Editing a minibinder against a carboxypeptidase regulatory-like domain

The target is a carboxypeptidase regulatory-like domain-containing protein from the Terrabacteria group.

Target sequence: MKRIFTAIAVTLAIAACGSQPAAPAGTGIQGVVQSGPTCPVERINSPCPPHPLAATIVVRDAGGHEVARTHSGADGHFKLDVAPGTYTVVGLTIGSGMLPRPIPTTATVTAGSYTTVTVEYDSGIR

Starting binder sequence: DPLIDYLIRENIFLIRLIREIRDFLRRNPHSDDAREEREEARFQLRRQRTALRQSTQALIQALNA

Computed backbone of the complex, before any changes:
């Protein structure tokens, strides 16, 4: 009386978000992540260098799509492989309405080299 | 002493950052709207607490030199 057709043909749509071409050897973005300024007024014998920050760093293509992410270390250093192109590089927001706040930057990547950038967070110290 | 001055400033920066992160997490304990930000905040809290311990140890050593 009951026909049970169990035809589970799950056709998974190809996830296009990870379809970036493989990076050529030695190609990508590197640099440091930092938060600054660290004091309101710098004095000659009391400098206020930016502070390195361990954070999550996101790389977005010209269409705004995330193509890579990584973590910076305690020294703020990071390195990631991406194909040649022009990208926005930015730290993740740590908390809505919170300081320090990420500031995006642009990186242009050419084959066979790592473009060096400084990824900034604005400490809000004035 | 420039090293001591730097380590004091570093300590103050890290204490303030940790306080800000903790206060964000208290205000937003389970909000689905802020899930990625909470995850980043928890990651940051772990990292900055470690950095504060190291900064404090270095400051104590510099003061005892």
């Amino acid at each position: 009386m009951k026909r049970i057709f169990t035809a589970i043909a799950v056709t998974l749509a190809i996830a296009a978000c990870g379809s970036q071409p493989a990076a050529p050897a030695g190609t990508g973005i590197q640099g440091v992540v930092q938060s600054g300024p660290t004091c309101p007024v710098e004095r000659i014998n009391s400098p206020c260098p930016p502070h390195p920050l361990a954070a999550t760093i996101v790389v977005r293509d010209a269409g705004g799509h995330e193509v890579a992410r990584t973590h910076s270390g305690a020294d703020g250093h990071f390195k990631l492989d991406v194909a040649p192109g022009t990208y926005t590089v930015v730290g993740l927001t740590i908390g809505s309405g919170m300081l320090p706040r990420p500031i995006p930057t642009t990186a242009t990547v050419t084959a066979g080299s790592y473009t060096t950038v400084t990824v900034e967070y604005d400490s809000g110290i004035r | 002493d420039p090293l001591i001055d730097y380590l004091i400033r570093e300590n103050i920066f890290l204490i303030r950052l940790i306080r800000e992160i903790r206060d964000f997490l208290r205000r937003n304990p389970h909000s689905d709207d802020a899930r990625e930000e909470r995850e980043e905040a928890r990651f940051q809290l772990r990292r900055q607490r470690t950095a504060l311990r190291q900064s404090t140890q270095a400051l104590i050593q510099a003061l005892n030199a």

All structures and binding outcomes here are computed predictions, and none has been measured.

1. What does E20M do in the binder's first helix? Prediction: The design ranks better than the start. E20 only grazes target M98 and L99, whereas M20 rests against L99, so a nonpolar side chain probably suits this greasy loop better than a charge. Binder F13 gains contact with target I125, and binder I21 and F24 with target I94, although binder E37 and Q44 lose hydrogen bonds to the target backbone. This design becomes the incumbent, the base for further edits.

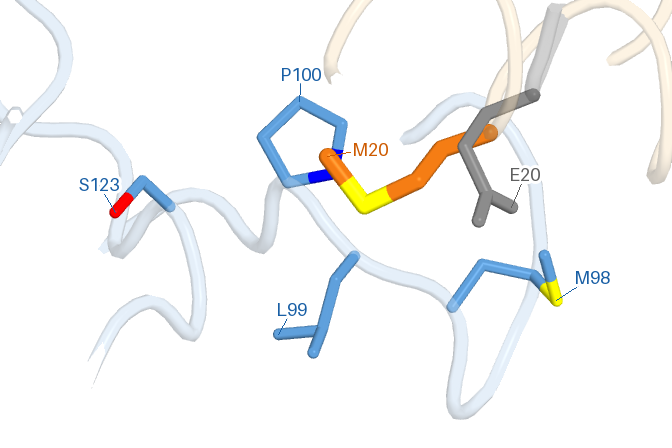
E20M is shown with target M98, L99, P100 and S123, with the old side chain gray, the new one orange and target residues blue. Throughout, dashed lines are the polar contacts of just the one model drawn; the discussion ignores those that don't recur across predictions.

2. How does the binder fare with R16Y in the first helix and E36H in the second? Prediction: It ranks far worse than the incumbent. There, R16 lies against target I125, while E36 forms a salt bridge with target R69 and touches L92. The edited binder cannot be placed reliably, and neither edit can be blamed alone.

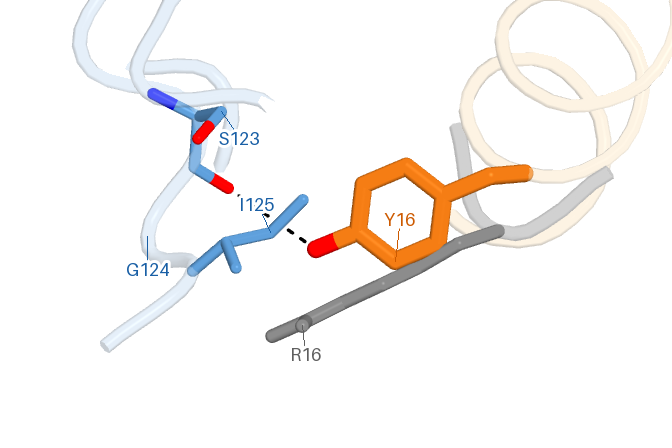
R16Y is shown beside target S123, G124 and I125.

3. What follows from combining F13T, F24T and E37I? Prediction: The combination is very harmful and is dropped. In the incumbent, F13 meets target S35, T38, H51 and I125, while F24 and E37 lie along the target loop around I94 and G95. No dependable pose emerges. Trading large rings for small threonines may remove needed packing, but the edits are not tested separately.

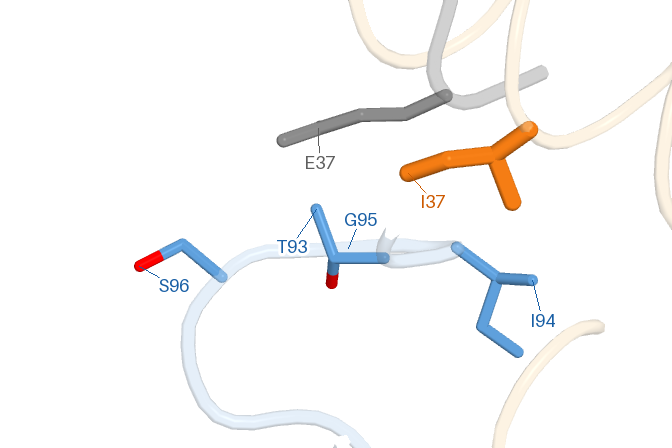
E37I is shown near target T93, I94, G95 and S96, with the variant laid onto the earlier design's pose.

4. What happens with R16V and F43L together? Prediction: This design ranks far worse, so the incumbent stays. The edits replace the arginine beside target I125 and the second-helix ring that covers target A55 and H71. The smaller side chains might fall short of those partners, though there is no trustworthy pose to confirm it.

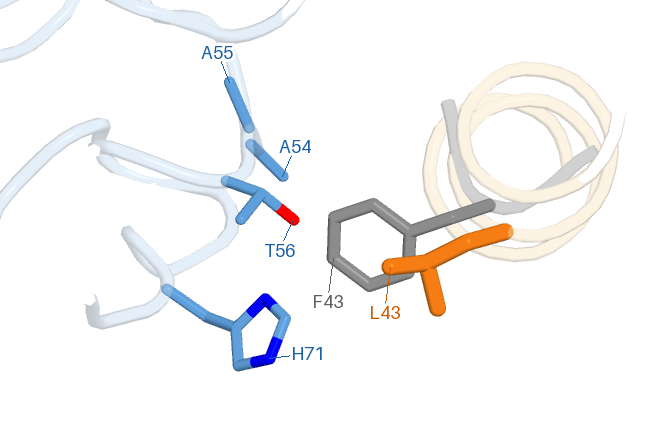
F43L is shown with target A54, A55, T56 and H71.

5. How does E37F alone compare with the incumbent? Prediction: It ranks far worse and is discarded. Binder E37, in the second helix, sits against target T93, I94 and G95. A rigid aromatic ring may be too bulky so close to this loop, but the model leaves the new binder's placement uncertain.

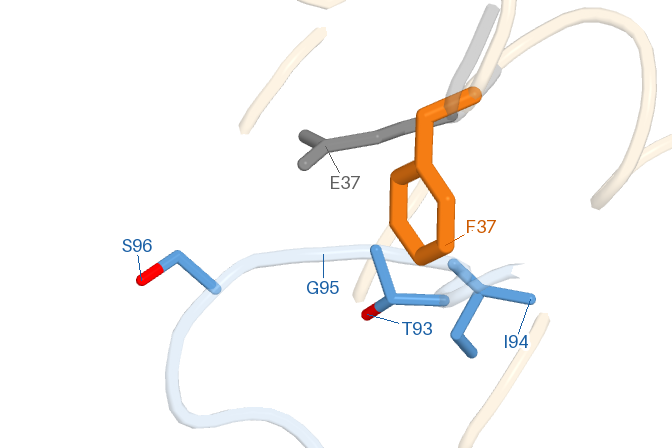
E37F is overlaid on the earlier design's pose, beside target T93, I94, G95 and S96.

6. What is the effect of E40Q in the second helix? Prediction: The edit is predicted to be very harmful. Binder E40 hydrogen-bonds to both the backbone and side chain of target T56 and nestles against L92 and I94. With glutamine, no reliable complex is found. The amide keeps the length but loses the charge and turns an acceptor into a donor, which plausibly upsets the bonds to T56.

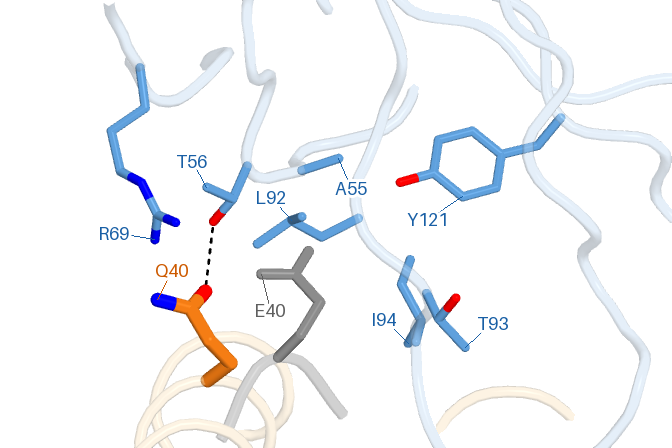
E40Q is shown among target residues including T56, R69, L92 and I94.

7. What about E40D, which keeps the charge on a shorter side chain? Prediction: This design also ranks far worse than the incumbent. Its pose is unresolved, but aspartate may be unable to reach target T56 as glutamate does. Charge alone appears insufficient, and E40 stays.

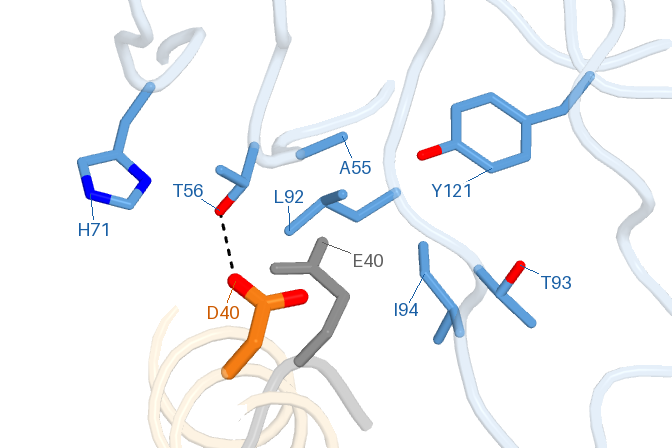
E40D is shown with nearby target residues, including T56, H71, L92 and Y121.

8. Where does a design with F24I, E40L and Q48L rank? Prediction: It falls far below the incumbent. The original residues touch the target at I94, G95 and M98 (F24), around T56 (E40) and at L53 (Q48), and their replacements cannot be located with confidence. Leucine's side chain cannot hydrogen-bond to T56, making E40L a likely cause, although the other edits may contribute.

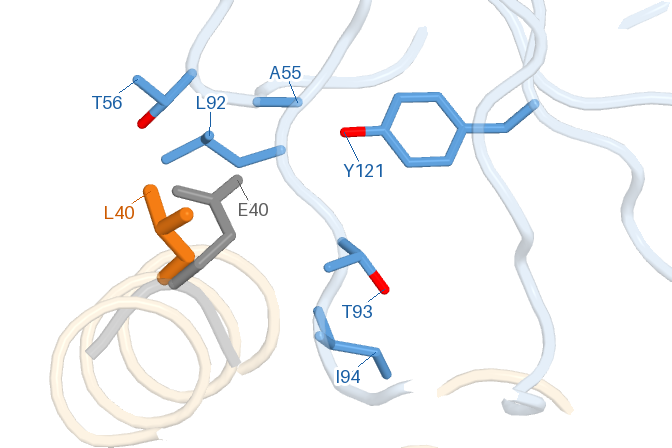
E40L is laid onto the earlier design's pose, near target T56, L92, I94 and Y121.

9. What does F43R do by itself? Prediction: It is very harmful, and the incumbent keeps F43. A flexible, charged side chain replaces the flat ring against target A55 and H71, and no convincing pose remains. This suggests that the patch prefers a broad nonpolar face.

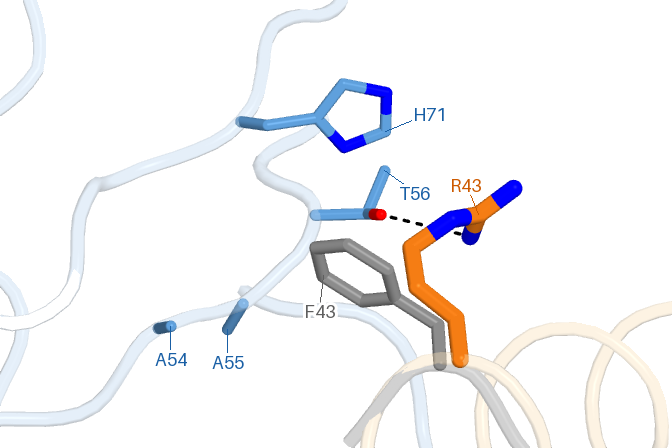
F43R is shown beside target A54, A55, T56 and H71.

10. How do D32E, in a binder loop, and R47G, in the second helix, affect the design? Prediction: The pair is helpful, and both edits enter the incumbent. Neither D32 nor E32 has a lasting contact with the target. R47 leans on target A54, whereas G47 only brushes A54 and A74. These contacts do not explain the gain, and neither edit can take sole credit.

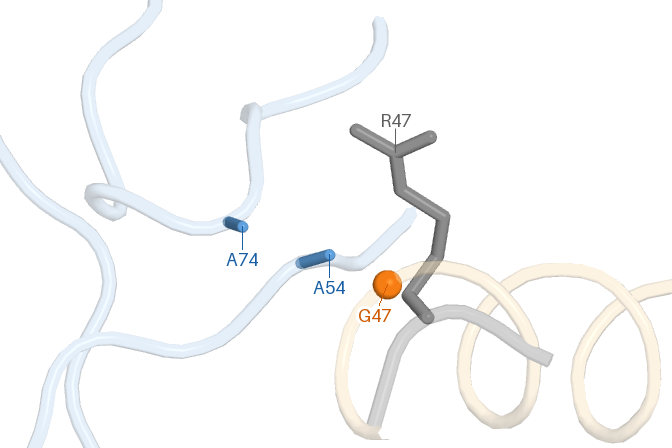
R47G is shown with target A54 and A74.

11. Does E36Q change the ranking? Prediction: The edit is harmless, ranking about level with the incumbent, and is not adopted. The salt bridge to target R69 and the packing against target L92 both fade to glancing contacts. That salt bridge seems to contribute little, perhaps because water competes for the charged groups.

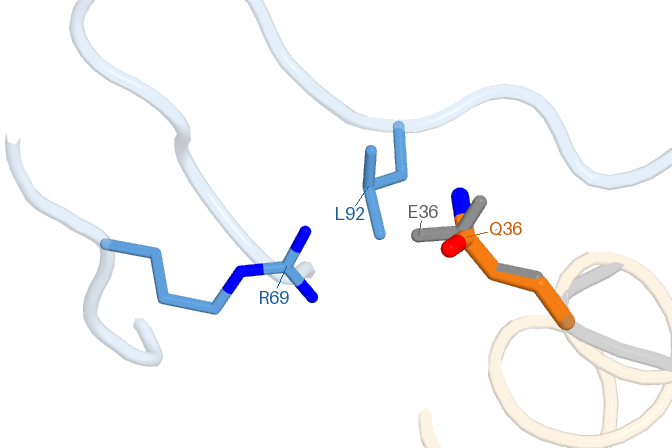
E36Q is shown with target R69 and L92.

12. What comes of E10S in the first helix? Prediction: The design ranks better and becomes the incumbent. Serine keeps the hydrogen bond to target H51 without glutamate's packing against it. A short side chain may make that bond at a lower cost in lost flexibility. Elsewhere, binder Q48 gains contact with target A54, while binder E36 leaves target L92 and binder Q44 loses a hydrogen bond to target Y121.

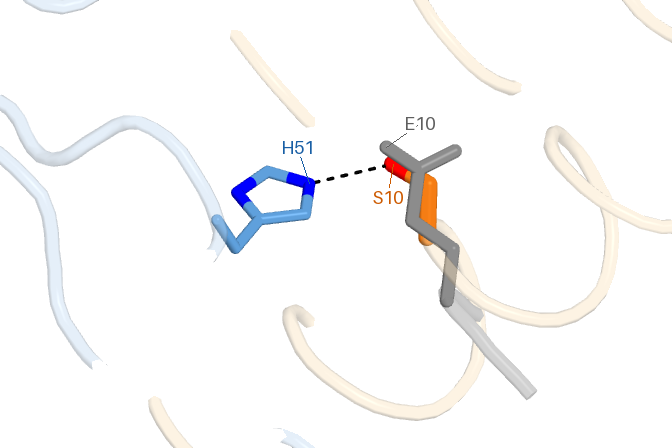
E10S is shown next to target H51.

13. How do Q44N and G47Y fare together in the second helix? Prediction: They rank far worse and are not kept. Q44 touches target A55 and I94; N44 keeps I94 and bonds to the backbone of target A54, against which Y47 also settles. Binder F13 shifts from target T38 and I125 toward S35 and L53, and binder F24 from target I94 to S96. This rearrangement along the first helix may outweigh the local gains.

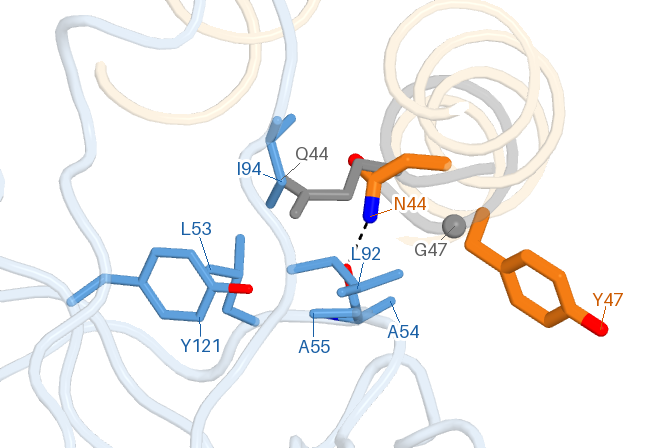
Q44N and G47Y are shown among target residues including A54, A55, I94 and Y121.

14. What does reversing a first-helix charge with R27E do? Prediction: The ranking is essentially unchanged, so the incumbent stands. R27 only skims target M98, and E27 has no persistent partner, which fits a position at the edge of the interface.

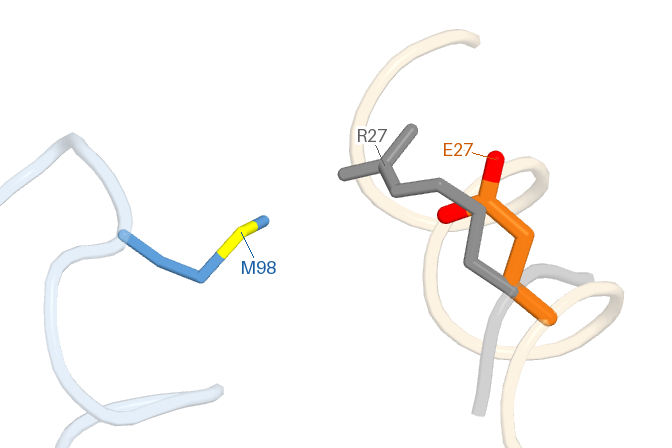
R27E is shown near target M98.

15. How does the incumbent respond to E40N? Prediction: The edit is very harmful and is rejected. N40 still bonds to the side chain of target T56 and touches L92, but its backbone partner switches from target T56 to T93. Binder F13 also loses target T38 and I125 while gaining S35, and binder F24 loses target I94. Glutamate's reach and charge together probably help seat the whole binder.

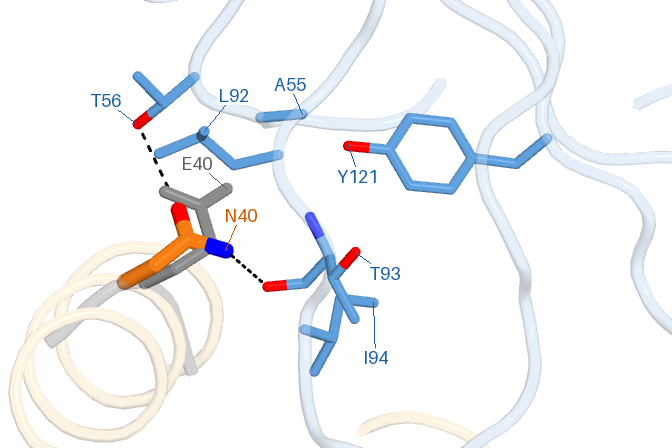
E40N is shown with surrounding target residues, including T56, L92, T93 and I94.

16. What results from F24W, E37I and Q48A together? Prediction: The design ranks better, and all three edits pass into the incumbent. W24 lies against target G95 and L99, where F24 meets I94, G95 and M98. I37 keeps target T93 and I94 but gives up G95 and a backbone bond to S96, and A48 lets go of target L53 and A54. Binder M20 gains target M98, binder E40 replaces A41 against target I94, and binder Q44 regains its bond to target Y121. A better nonpolar fit along the loop may be responsible, though no edit is isolated. Since E37I is tolerated here, the threonines look the likelier problem in design 3.

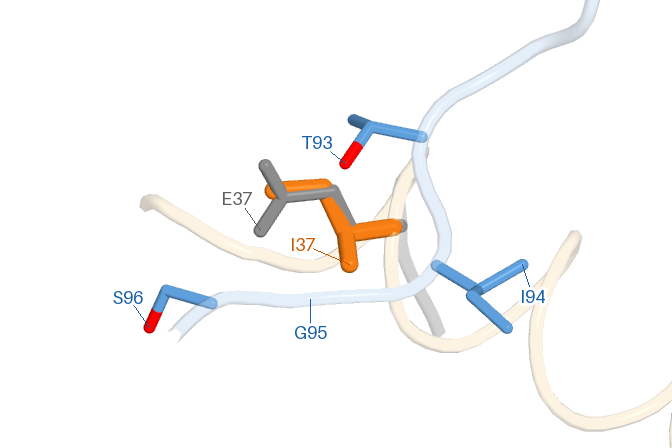
E37I is shown beside target T93, I94, G95 and S96.

17. What do S10Q and A51F do as a pair? Prediction: They are very harmful, leaving the incumbent in place. S10 hydrogen-bonds to target H51, and binder A51, in the second helix, hardly reaches target A74. Either larger side chain could crowd the interface, but without a reliable pose the cause stays open.

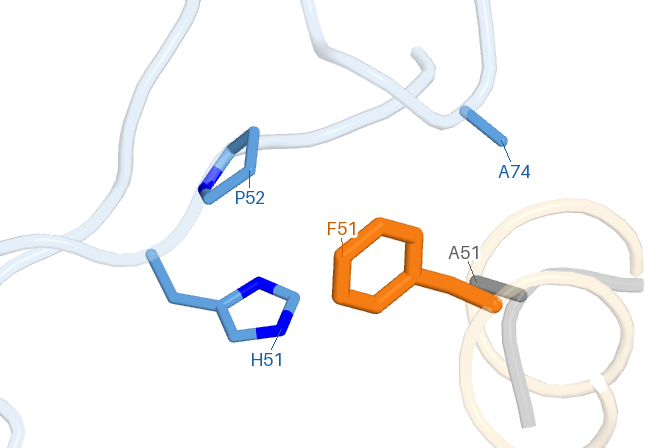
Binder edit A51F is shown with target H51, P52 and A74.

The best design overall is design 16, which carries E10S, E20M, F24W, D32E, E37I, R47G and Q48A. It ranks far better than the start, and its interface is predicted with confidence.

Final binder sequence: DPLIDYLIRSNIFLIRLIRMIRDWLRRNPHSEDAREIREEARFQLRGARTALRQSTQALIQALNA

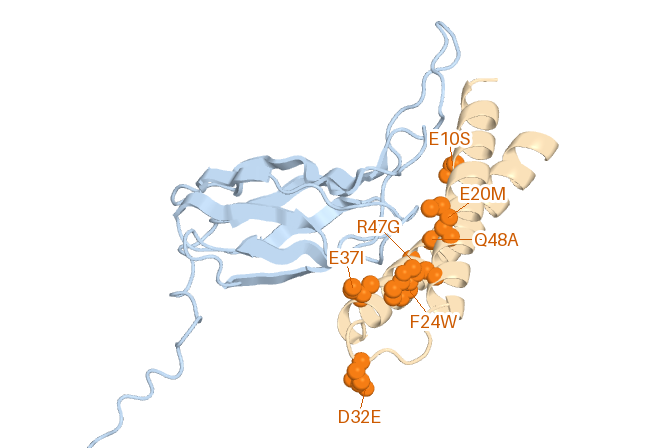
The whole final complex is shown with the target pale blue, the binder pale orange and side chains that differ from the start as orange spheres.

On the binder's second helix, the predictions favor glutamate at position 40, bonded to both the backbone and side chain of target T56, and phenylalanine at 43, over target A54, A55 and H71. Binder Q44 adds a hydrogen bond to target Y121, and binder I37 fits against target T93 and I94.

On the first helix, they favor a small hydrogen-bonding serine at 10, facing target H51, and a nonpolar methionine at 20. Binder L17, M20, I21 and W24 together cover the target loop from I94 to P100. Binder F13 spans target S35, T38, H51 and I125, with binder R9 bonding to target S46 and binder R16 touching I125, though none of these three is tested alone.

The predictions argue against shortening or neutralizing binder E40, placing arginine at 43 or placing phenylalanine at 37. Shrinking the rings at 13 and 24 also looks risky, on evidence from combined edits only. The charges at binder positions 27 and 36 appear to matter much less.